Side-chain swaps in an antibody Fv designed against biphenyl 2,3-dioxygenase

Target, bacterial biphenyl 2,3-dioxygenase (possibly a single domain): MGFVKVGTVDQAPPGTAKVYEVEGKSIAVCNVGGKFYAIDDACTHDGGSLDQGELDGFEIECPRHAARFDVRSGEVTAPPADDPVTTFNVRVQGNDIELEV

Starting Fv, with VH and VL each numbered sequentially: VH: EVQLQESGPSLVKPSQTLSLTCSVTGDSITSGLWSWIRKFPGNKLEYMGYIVNQGNTDYHPSLKSRISITRDTSKNQYYLQLNSVTTEDTATYYCARLSSEYWGQGTSVTVSS VL: DIVLTQSPATLSVTPGDSVSLSCRASQSISKHLHWYQQKSHESPRLLIKYASQSLSGIPSRFSGSGSGTDFTLSINSVETEDFGMYFCQQDRTDPFTFGGGTKLEIK

Folding the sequences together gives this model.
Amino acid sequence: MGFVKVGTVDQAPPGTAKVYEVEGKSIAVCNVGGKFYAIDDACTHDGGSLDQGELDGFEIECPRHAARFDVRSGEVTAPPADDPVTTFNVRVQGNDIELEV
Amino acid sequence: EVQLQESGPSLVKPSQTLSLTCSVTGDSITSGLWSWIRKFPGNKLEYMGYIVNQGNTDYHPSLKSRISITRDTSKNQYYLQLNSVTTEDTATYYCARLSSEYWGQGTSVTVSS
Amino acid sequence: DIVLTQSPATLSVTPGDSVSLSCRASQSISKHLHWYQQKSHESPRLLIKYASQSLSGIPSRFSGSGSGTDFTLSINSVETEDFGMYFCQQDRTDPFTFGGGTKLEIK
């Protein structure tokens, strides 16, 4: 549909992940080396909040049971999760981080 | 279940643009990482690039000045454009969703006068 | 770019032999290394993902090991259907890269 502002770049430095609530969805926005990636915040194993986990390169680790996901593709990179997370369009417009859901 | 299929010309003249389409069925391209790979004569694979969404692409540095990967989510298709081709671009081109088991069957492209 | 170096370039074996194929990365890629098989006139086929994870539909004679910079694909008791090219591929960092391949051929 369209992009919605959710936050600003200056509050989302490289190596961080932050959850935003957009149109009833919880979406984790990850900054990897100045590039932004957006994924469903719910770990597919047990619903743990991925923005509360560790972002290591392109991998984000669920804080509950350490399942890991690639934030570019949403694919599982380490168990116990089996299913990928959904990815979303994210862009930067000036200082604004915007999501399309 | 998920299927990818390449389409486009099999013969392109030097200096022209190679344009290929990957048609995806059984899953939506609005999520995931969608790639183009090519295989040269001599059995060498080159990863060309990927698209995850409209603003996030990545390209092999040797191709960065002449490659573009785009998508059309309403058609569930993604595309390769390679500008200014030479005979060295003769290859079989694959679309793929890497780190998964889904590859297209490949399309042979010859660059020749 | 991360360079993946596969060795040997060619491996000539008799069916029934067990073999190991090597892939070395120019810097650590953790476990972000995937193995593909490609037979003549076919698309690549994913055999092993994330260094050692098996996949449904892939014969159990294929296994992977390693982390960091040194990775191995093992084929226990090679069958005639296994001859072809084998490639490693990394997705730890952009850009993704392939190794140069190992050709497995009948002795």

Binding was never measured; all structures and outcomes described here are computational predictions.

(1) A variant with arginine in place of VH Ser31 and leucine in place of VH Gln54 scored far below the starting design, which remained the baseline. Ser31 had hydrogen-bonded to the side chain and backbone of target Thr87, while Gln54 had only grazed target Asn89. The variant could not be placed reliably on the target, and neither swap could be singled out.

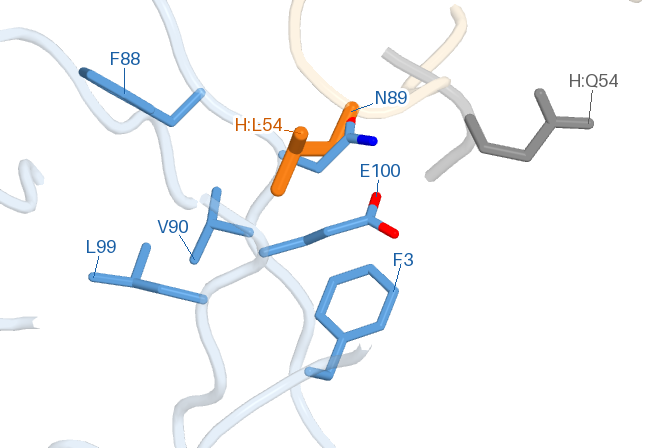
Leucine in place of VH Gln54, overlaid on the baseline pose near target Phe88, Asn89 and Val90, with the old side chain gray, the new one orange and target residues blue. Dashes in these pictures mark polar contacts in a single prediction; the text follows the consensus of the predictions, so the two can differ.

(2) Leucine in place of VH Gln54, with tyrosine in place of VL Arg92, was strongly disfavored by the calculation. Leucine lay against target Thr87, Phe88 and Asn89. Tyrosine hydrogen-bonded to target Asp56 but, being neutral, gave up arginine's salt bridges to target Asp56 and Glu59. The Fv shifted, and hydrogen bonds from VH Ser31 and Gly32 to target Thr87 were lost, perhaps outweighing the new contacts.

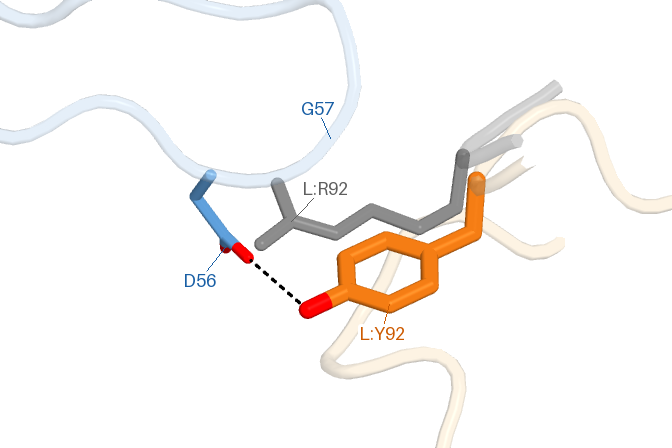
Tyrosine in place of VL Arg92 beside target Asp56 and Gly57, with the earlier binder overlaid on the variant's pose.

(3) With leucine in place of VH Gln54 and glutamate in place of VL Gln53, the Fv came out far behind in the prediction. Both glutamines had been marginal contacts, the VL one near target Thr77 and Pro79, and no dependable complex emerged. Leucine at VH 54 was common to three poor variants and thus suspect, although it was never tested alone.

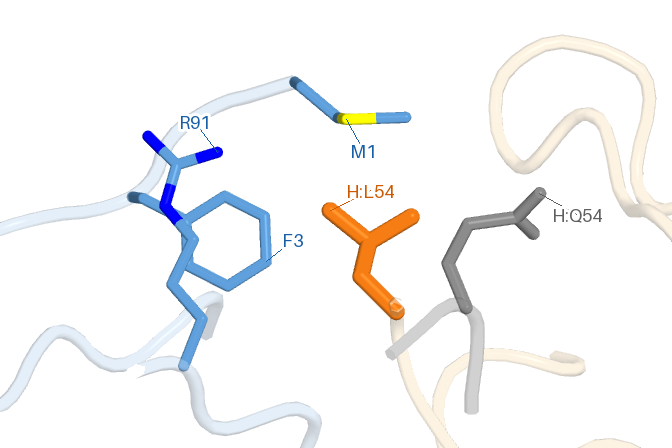
Leucine in place of VH Gln54, with target Met1, Phe3 and Arg91.

(4) Methionine in place of VH Asn53 and glutamine in place of VH Thr57 together underperformed in silico. Asn53 had hydrogen-bonded to the backbone of target Phe88 and rested against target Asn89, whereas methionine hardly reached the surface. VH 57 stayed at the fringe of target Lys35, so losing the asparagine amide seemed the likelier cost.

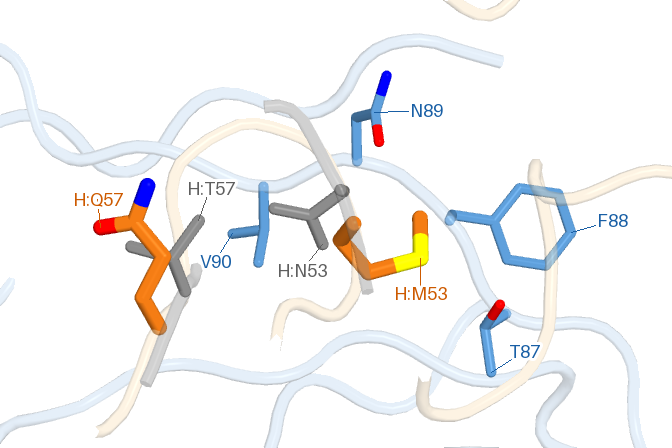
Methionine in place of VH Asn53 and glutamine in place of VH Thr57, with target Thr87 to Val90.

(5) The calculation strongly disfavored isoleucine in place of VH Ser31 combined with phenylalanine in place of VH Tyr50. Each swap removed a hydroxyl: the serine had bonded to target Thr87, and the tyrosine had brushed target Tyr37 and Arg72. Lost polarity may have mattered, but the modelled complex was too uncertain to tell.

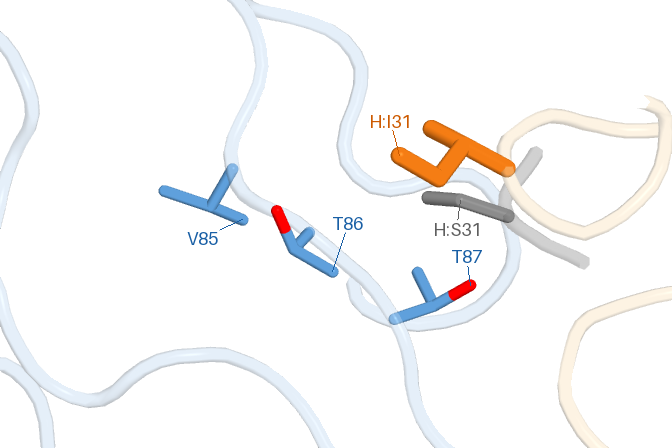
Isoleucine in place of VH Ser31, overlaid on the baseline pose near target Val85, Thr86 and Thr87.

(6) Isoleucine in place of VH Leu33, with serine in place of VL Thr93, came out ahead in the prediction, and this variant became the baseline. Leucine had contacted target Ser73; isoleucine, which branches nearer the backbone, also met target Arg72. VL 93 remained peripheral. VH Gln54 gained contacts with target Tyr37, Val71 and Thr87, while VH Ser31 and Gly32 lost hydrogen bonds to that threonine. The gain may have reflected this wider resettling of VH.

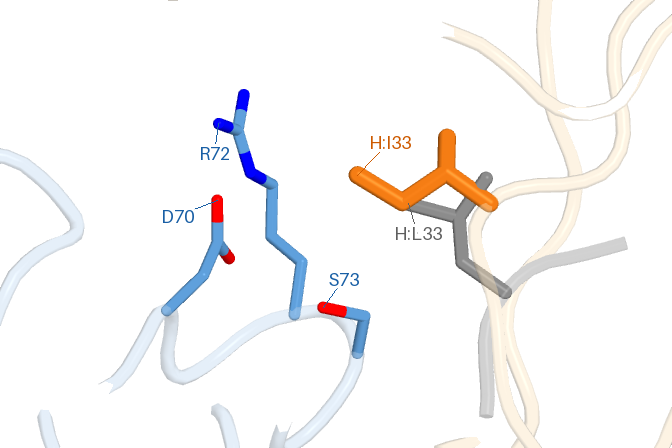
Isoleucine in place of VH Leu33, with target Asp70, Arg72 and Ser73.

(7) A variant carrying tyrosine in place of VH Ser31 and threonine in place of VH Val52 scored far below the baseline. Ser31 now only skimmed target Ser73, whereas Val52 pressed against target Arg72. A bulky ring at the edge or a hydroxyl in that packing contact could have been responsible, but no trustworthy structure was available to distinguish them.

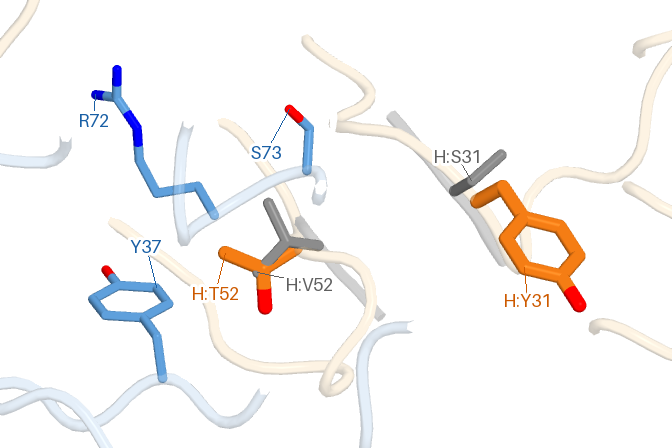
Tyrosine in place of VH Ser31 and threonine in place of VH Val52, overlaid on the baseline pose near target Tyr37, Arg72 and Ser73.

(8) Asparagine in place of VH Tyr50 and tyrosine in place of VH Arg97 underperformed severely in silico. Tyr50 had lain against target Arg72, and Arg97 had been just within reach of target Glu75. The variant's placement was unresolved; plausibly, the small amide could not replace the ring, or a positive charge was missed near the glutamate.

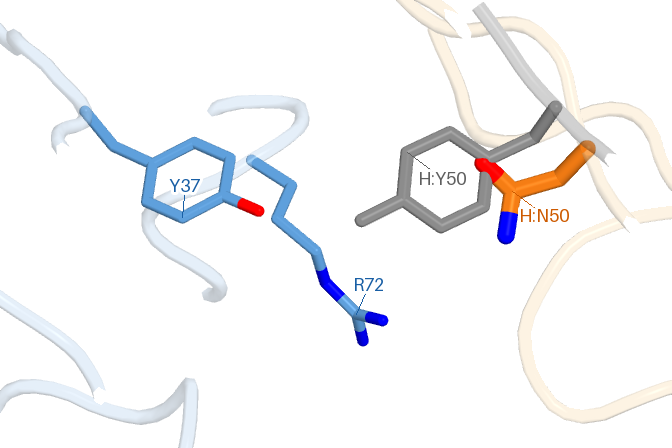
Asparagine in place of VH Tyr50, with target Tyr37 and Arg72.

(9) With lysine in place of VH Arg97 and asparagine in place of VL Asp91, the design came out behind in the prediction. Lysine made no lasting contact where arginine had grazed target Glu75. Asparagine kept the backbone hydrogen bond to target Arg72 and removed a negative charge close to target Asp70. That apparent relief did not rescue the pair, and VL Arg92 also lost its bond to the backbone of target Asp56.

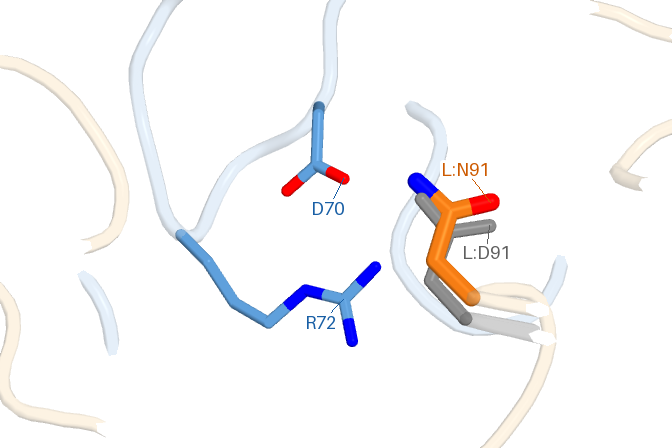
Asparagine in place of VL Asp91, with target Asp70 and Arg72.

(10) Leucine in place of VL Tyr50, paired with glutamate in place of VL Asp94, was heavily disfavored by the calculation. Tyr50 had covered target Thr77, and Asp94 had leaned on target Phe58 while forming a salt bridge with target Arg72. No reliable arrangement was found. Because charge was conserved, side-chain shape or length was the more probable cause.

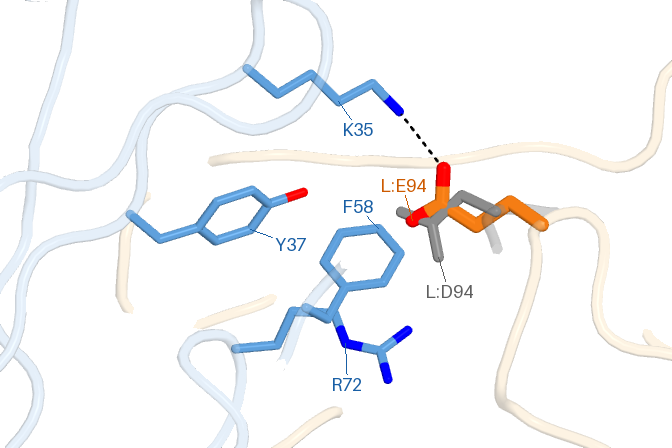
Glutamate in place of VL Asp94, with target Lys35, Tyr37, Phe58 and Arg72.

(11) Valine in place of VH Ile33 and arginine in place of VH Gln54 gave a variant that scored far below the baseline. Ile33 had contacted target Arg72 and Ser73. Gln54 had nestled among target Tyr37, Thr87 and Val90, bonding to the target backbone at Val71 and Arg72. Arginine may have fitted that niche poorly, and valine offered less packing surface, but the model was too uncertain to confirm either idea.

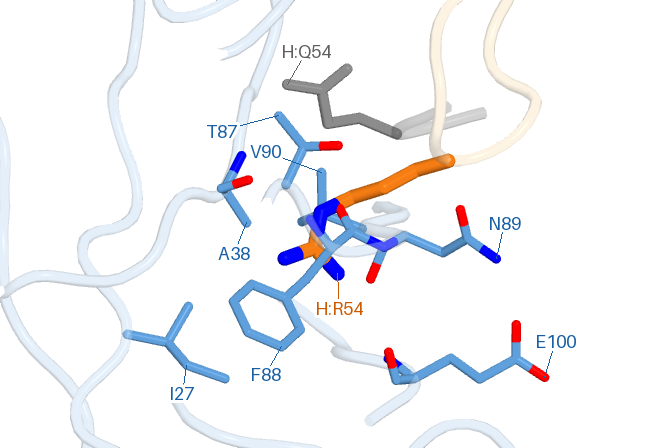
Arginine in place of VH Gln54, overlaid on the baseline pose near target Thr87 to Val90 and Glu100.

(12) Tyrosine in place of VL Arg92 and leucine in place of VL Phe96 outperformed the baseline in silico, and both were carried forward. Tyrosine exchanged arginine's salt bridge to target Asp56 for packing across Asp56 and Gly57, while leucine largely withdrew from target Arg72. The benefit may have been indirect: VH Tyr50 now hydrogen-bonded to target Arg72, VL Ser30 did so to target Asp56, and VL Lys31 paired with target Glu59, although VH Gln54 lost some contacts. The same tyrosine had appeared in variant 2, suggesting that its context mattered.

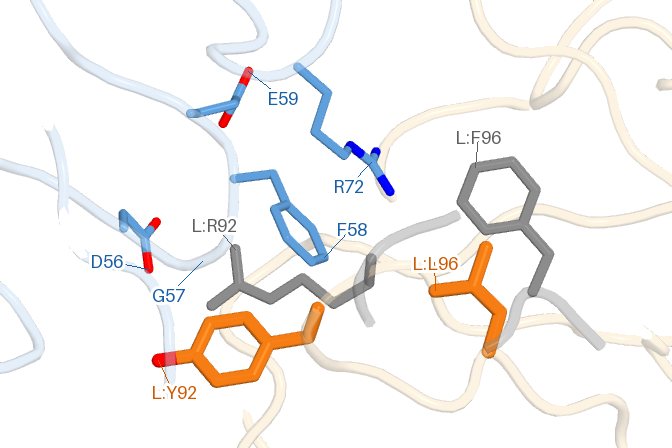
Tyrosine in place of VL Arg92 and leucine in place of VL Phe96, with target Asp56 to Glu59 and Arg72.

(13) A variant with leucine in place of VH Asn56 and lysine in place of VL Ser30 was disfavored by the calculation. Leucine could not reproduce asparagine's hydrogen bond to the backbone of target Phe36. Lysine turned serine's hydrogen bond with target Asp56 into a salt bridge, but neighboring VL Lys31 lost its own to target Glu59, so the added charge apparently brought little.

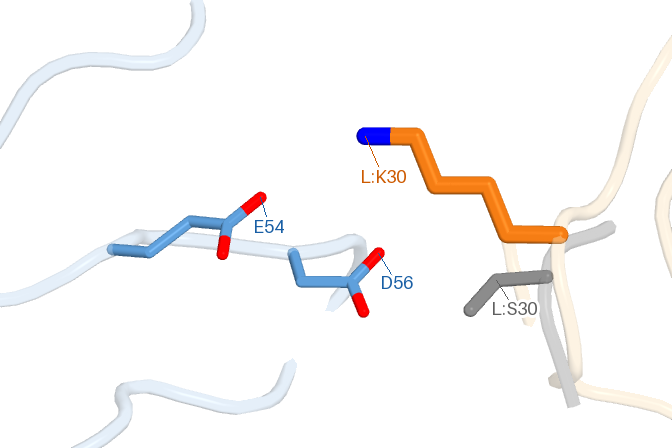
Lysine in place of VL Ser30, with target Glu54 and Asp56.

(14) Methionine in place of VH Leu98, with serine in place of VL Asp94, came out about level in the prediction and was not adopted. Either residue at VH 98 only brushed target Arg72. Serine gave up aspartate's salt bridge, by now to target Lys35, and most of its contact with target Phe58. The contacts did not explain why this cost so little.

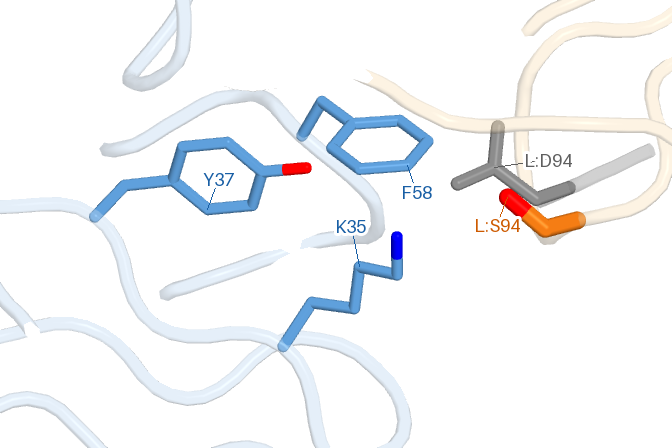
Serine in place of VL Asp94, with target Lys35, Tyr37 and Phe58.

(15) With asparagine in place of VH Gly32 and arginine in place of VL His32, the Fv underperformed by a wide margin in silico. VH 32 stayed peripheral. Histidine had hydrogen-bonded to target Asp56 and Glu59; arginine formed salt bridges with target Glu59 and Asp70 but approached the like-charged target Arg72. Interactions of VH Asn53, VH Arg97 and VL Ser30 also lapsed, suggesting that disruption outweighed the new ion pairs.

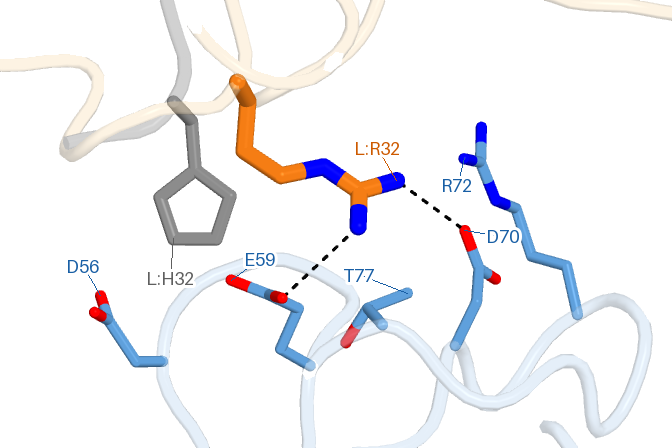
Arginine in place of VL His32, with target Asp56, Glu59, Asp70 and Arg72.

(16) Arginine in place of VH Ser31 and glutamate in place of VH Asp58 were jointly favored by the calculation and entered the baseline. The longer glutamate kept the salt bridge to target Lys35 and added packing against it. Arginine merely grazed target Glu75. Unlike in variant 1, the serine had no steady contact left to lose, which may have made it easier to replace. Elsewhere, VH Asn53 settled against target Thr87, and VL Lys31 gained a salt bridge to target Asp56.

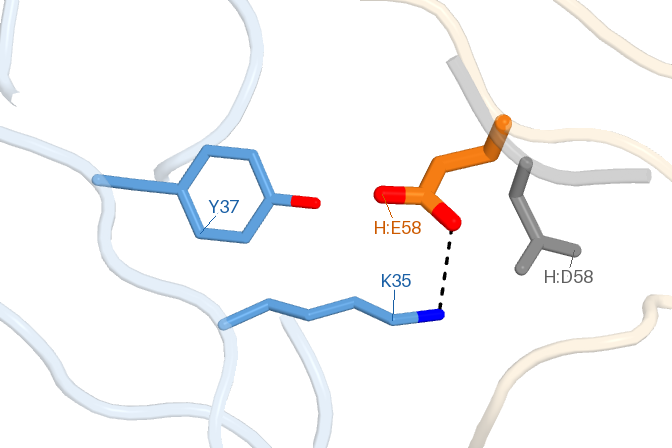
Glutamate in place of VH Asp58, with target Lys35 and Tyr37.

(17) A variant bearing serine in place of VH Gly32 and phenylalanine in place of VH Ile33 scored below the baseline. Serine added a hydrogen bond to target Glu75, and phenylalanine retained isoleucine's contacts with target Arg72 and Ser73. However, VH Val52 lost its packing with target Arg72, as did VH Asn53 with target Thr87, possibly because the larger residues displaced the adjacent loop.

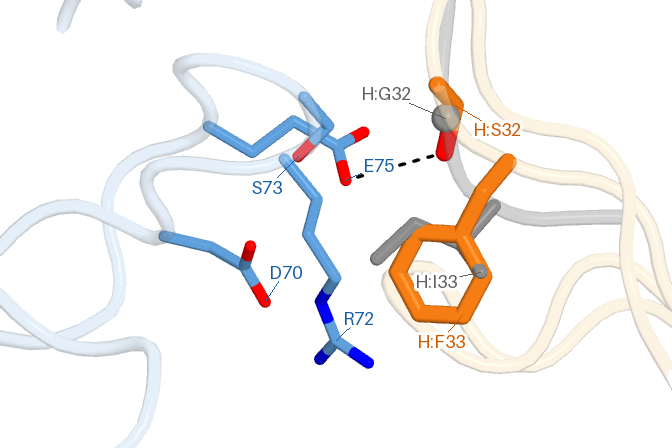
Serine in place of VH Gly32 and phenylalanine in place of VH Ile33, with target Arg72, Ser73 and Glu75.

(18) Arginine in place of VH Ile33, with lysine in place of VH Arg97, came out behind in the prediction. Lysine preserved the salt bridge to target Glu75. The new arginine paired with target Asp70 but brought positive charge against target Arg72, which lost its hydrogen bond to VH Tyr50. Packing by VH Asn53 and Glu58 also diminished. Repulsion was a plausible cause, though the lysine swap could not be excluded.

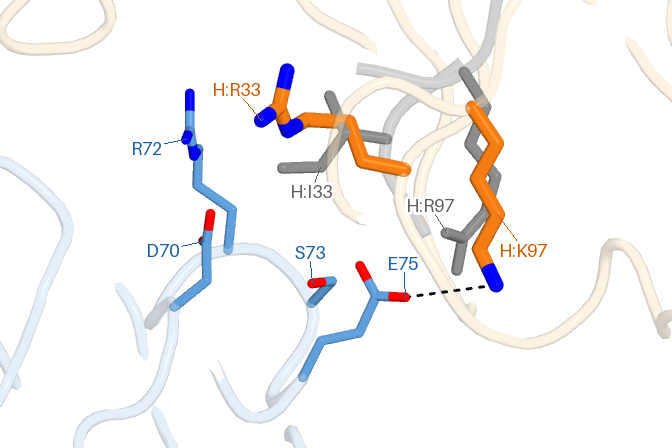
Arginine in place of VH Ile33 and lysine in place of VH Arg97, with target Asp70, Arg72 and Glu75.

Variant 16 was the best design overall, coming out far ahead of the start in the prediction, with a confidently modelled interface. It had acquired VH Arg31, Ile33 and Glu58, and VL Tyr92, Ser93 and Leu96.

Final Fv: VH: EVQLQESGPSLVKPSQTLSLTCSVTGDSITRGIWSWIRKFPGNKLEYMGYIVNQGNTEYHPSLKSRISITRDTSKNQYYLQLNSVTTEDTATYYCARLSSEYWGQGTSVTVSS VL: DIVLTQSPATLSVTPGDSVSLSCRASQSISKHLHWYQQKSHESPRLLIKYASQSLSGIPSRFSGSGSGTDFTLSINSVETEDFGMYFCQQDYSDPLTFGGGTKLEIK

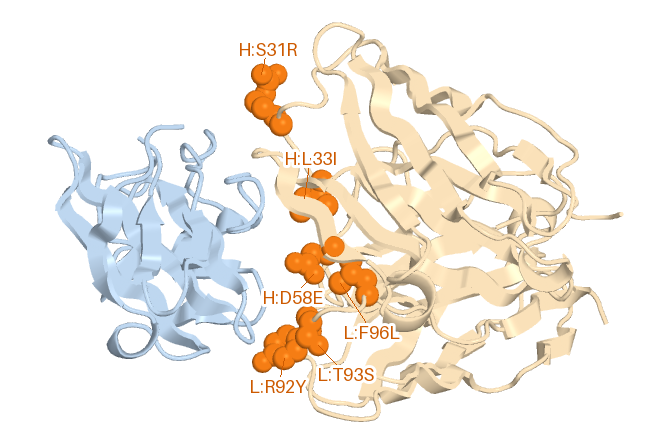
The final complex, with the target pale blue, the binder pale orange and side chains that differ from the start as orange spheres.

Taken together, the predictions favored a binder that surrounded target Arg72 and Ser73 with branched aliphatic residues at VH 33 and 52, a tyrosine at VH 50 and an aspartate at VL 91. Amides at VH 53 and 54 suited the hydrogen-bonding groups around target Thr87. Complementary charges flanked this center, with VH Glu58 meeting target Lys35 and VH Arg97 meeting target Glu75. The acidic target patch at Asp56 and Glu59 was served by a mixture of hydrogen bonding (VL Ser30 and His32), positive charge (VL Lys31) and aromatic packing (VL Tyr50 and Tyr92).

Because swaps were made in pairs, these preferences remain inferences. The predictions argued against leucine or arginine at VH 54, hydrophobic replacements for the asparagines at VH 53 and 56, and loss of either chain's Tyr50. They also disfavored extra salt bridges that came at the expense of neighboring contacts or placed positive charge beside target Arg72.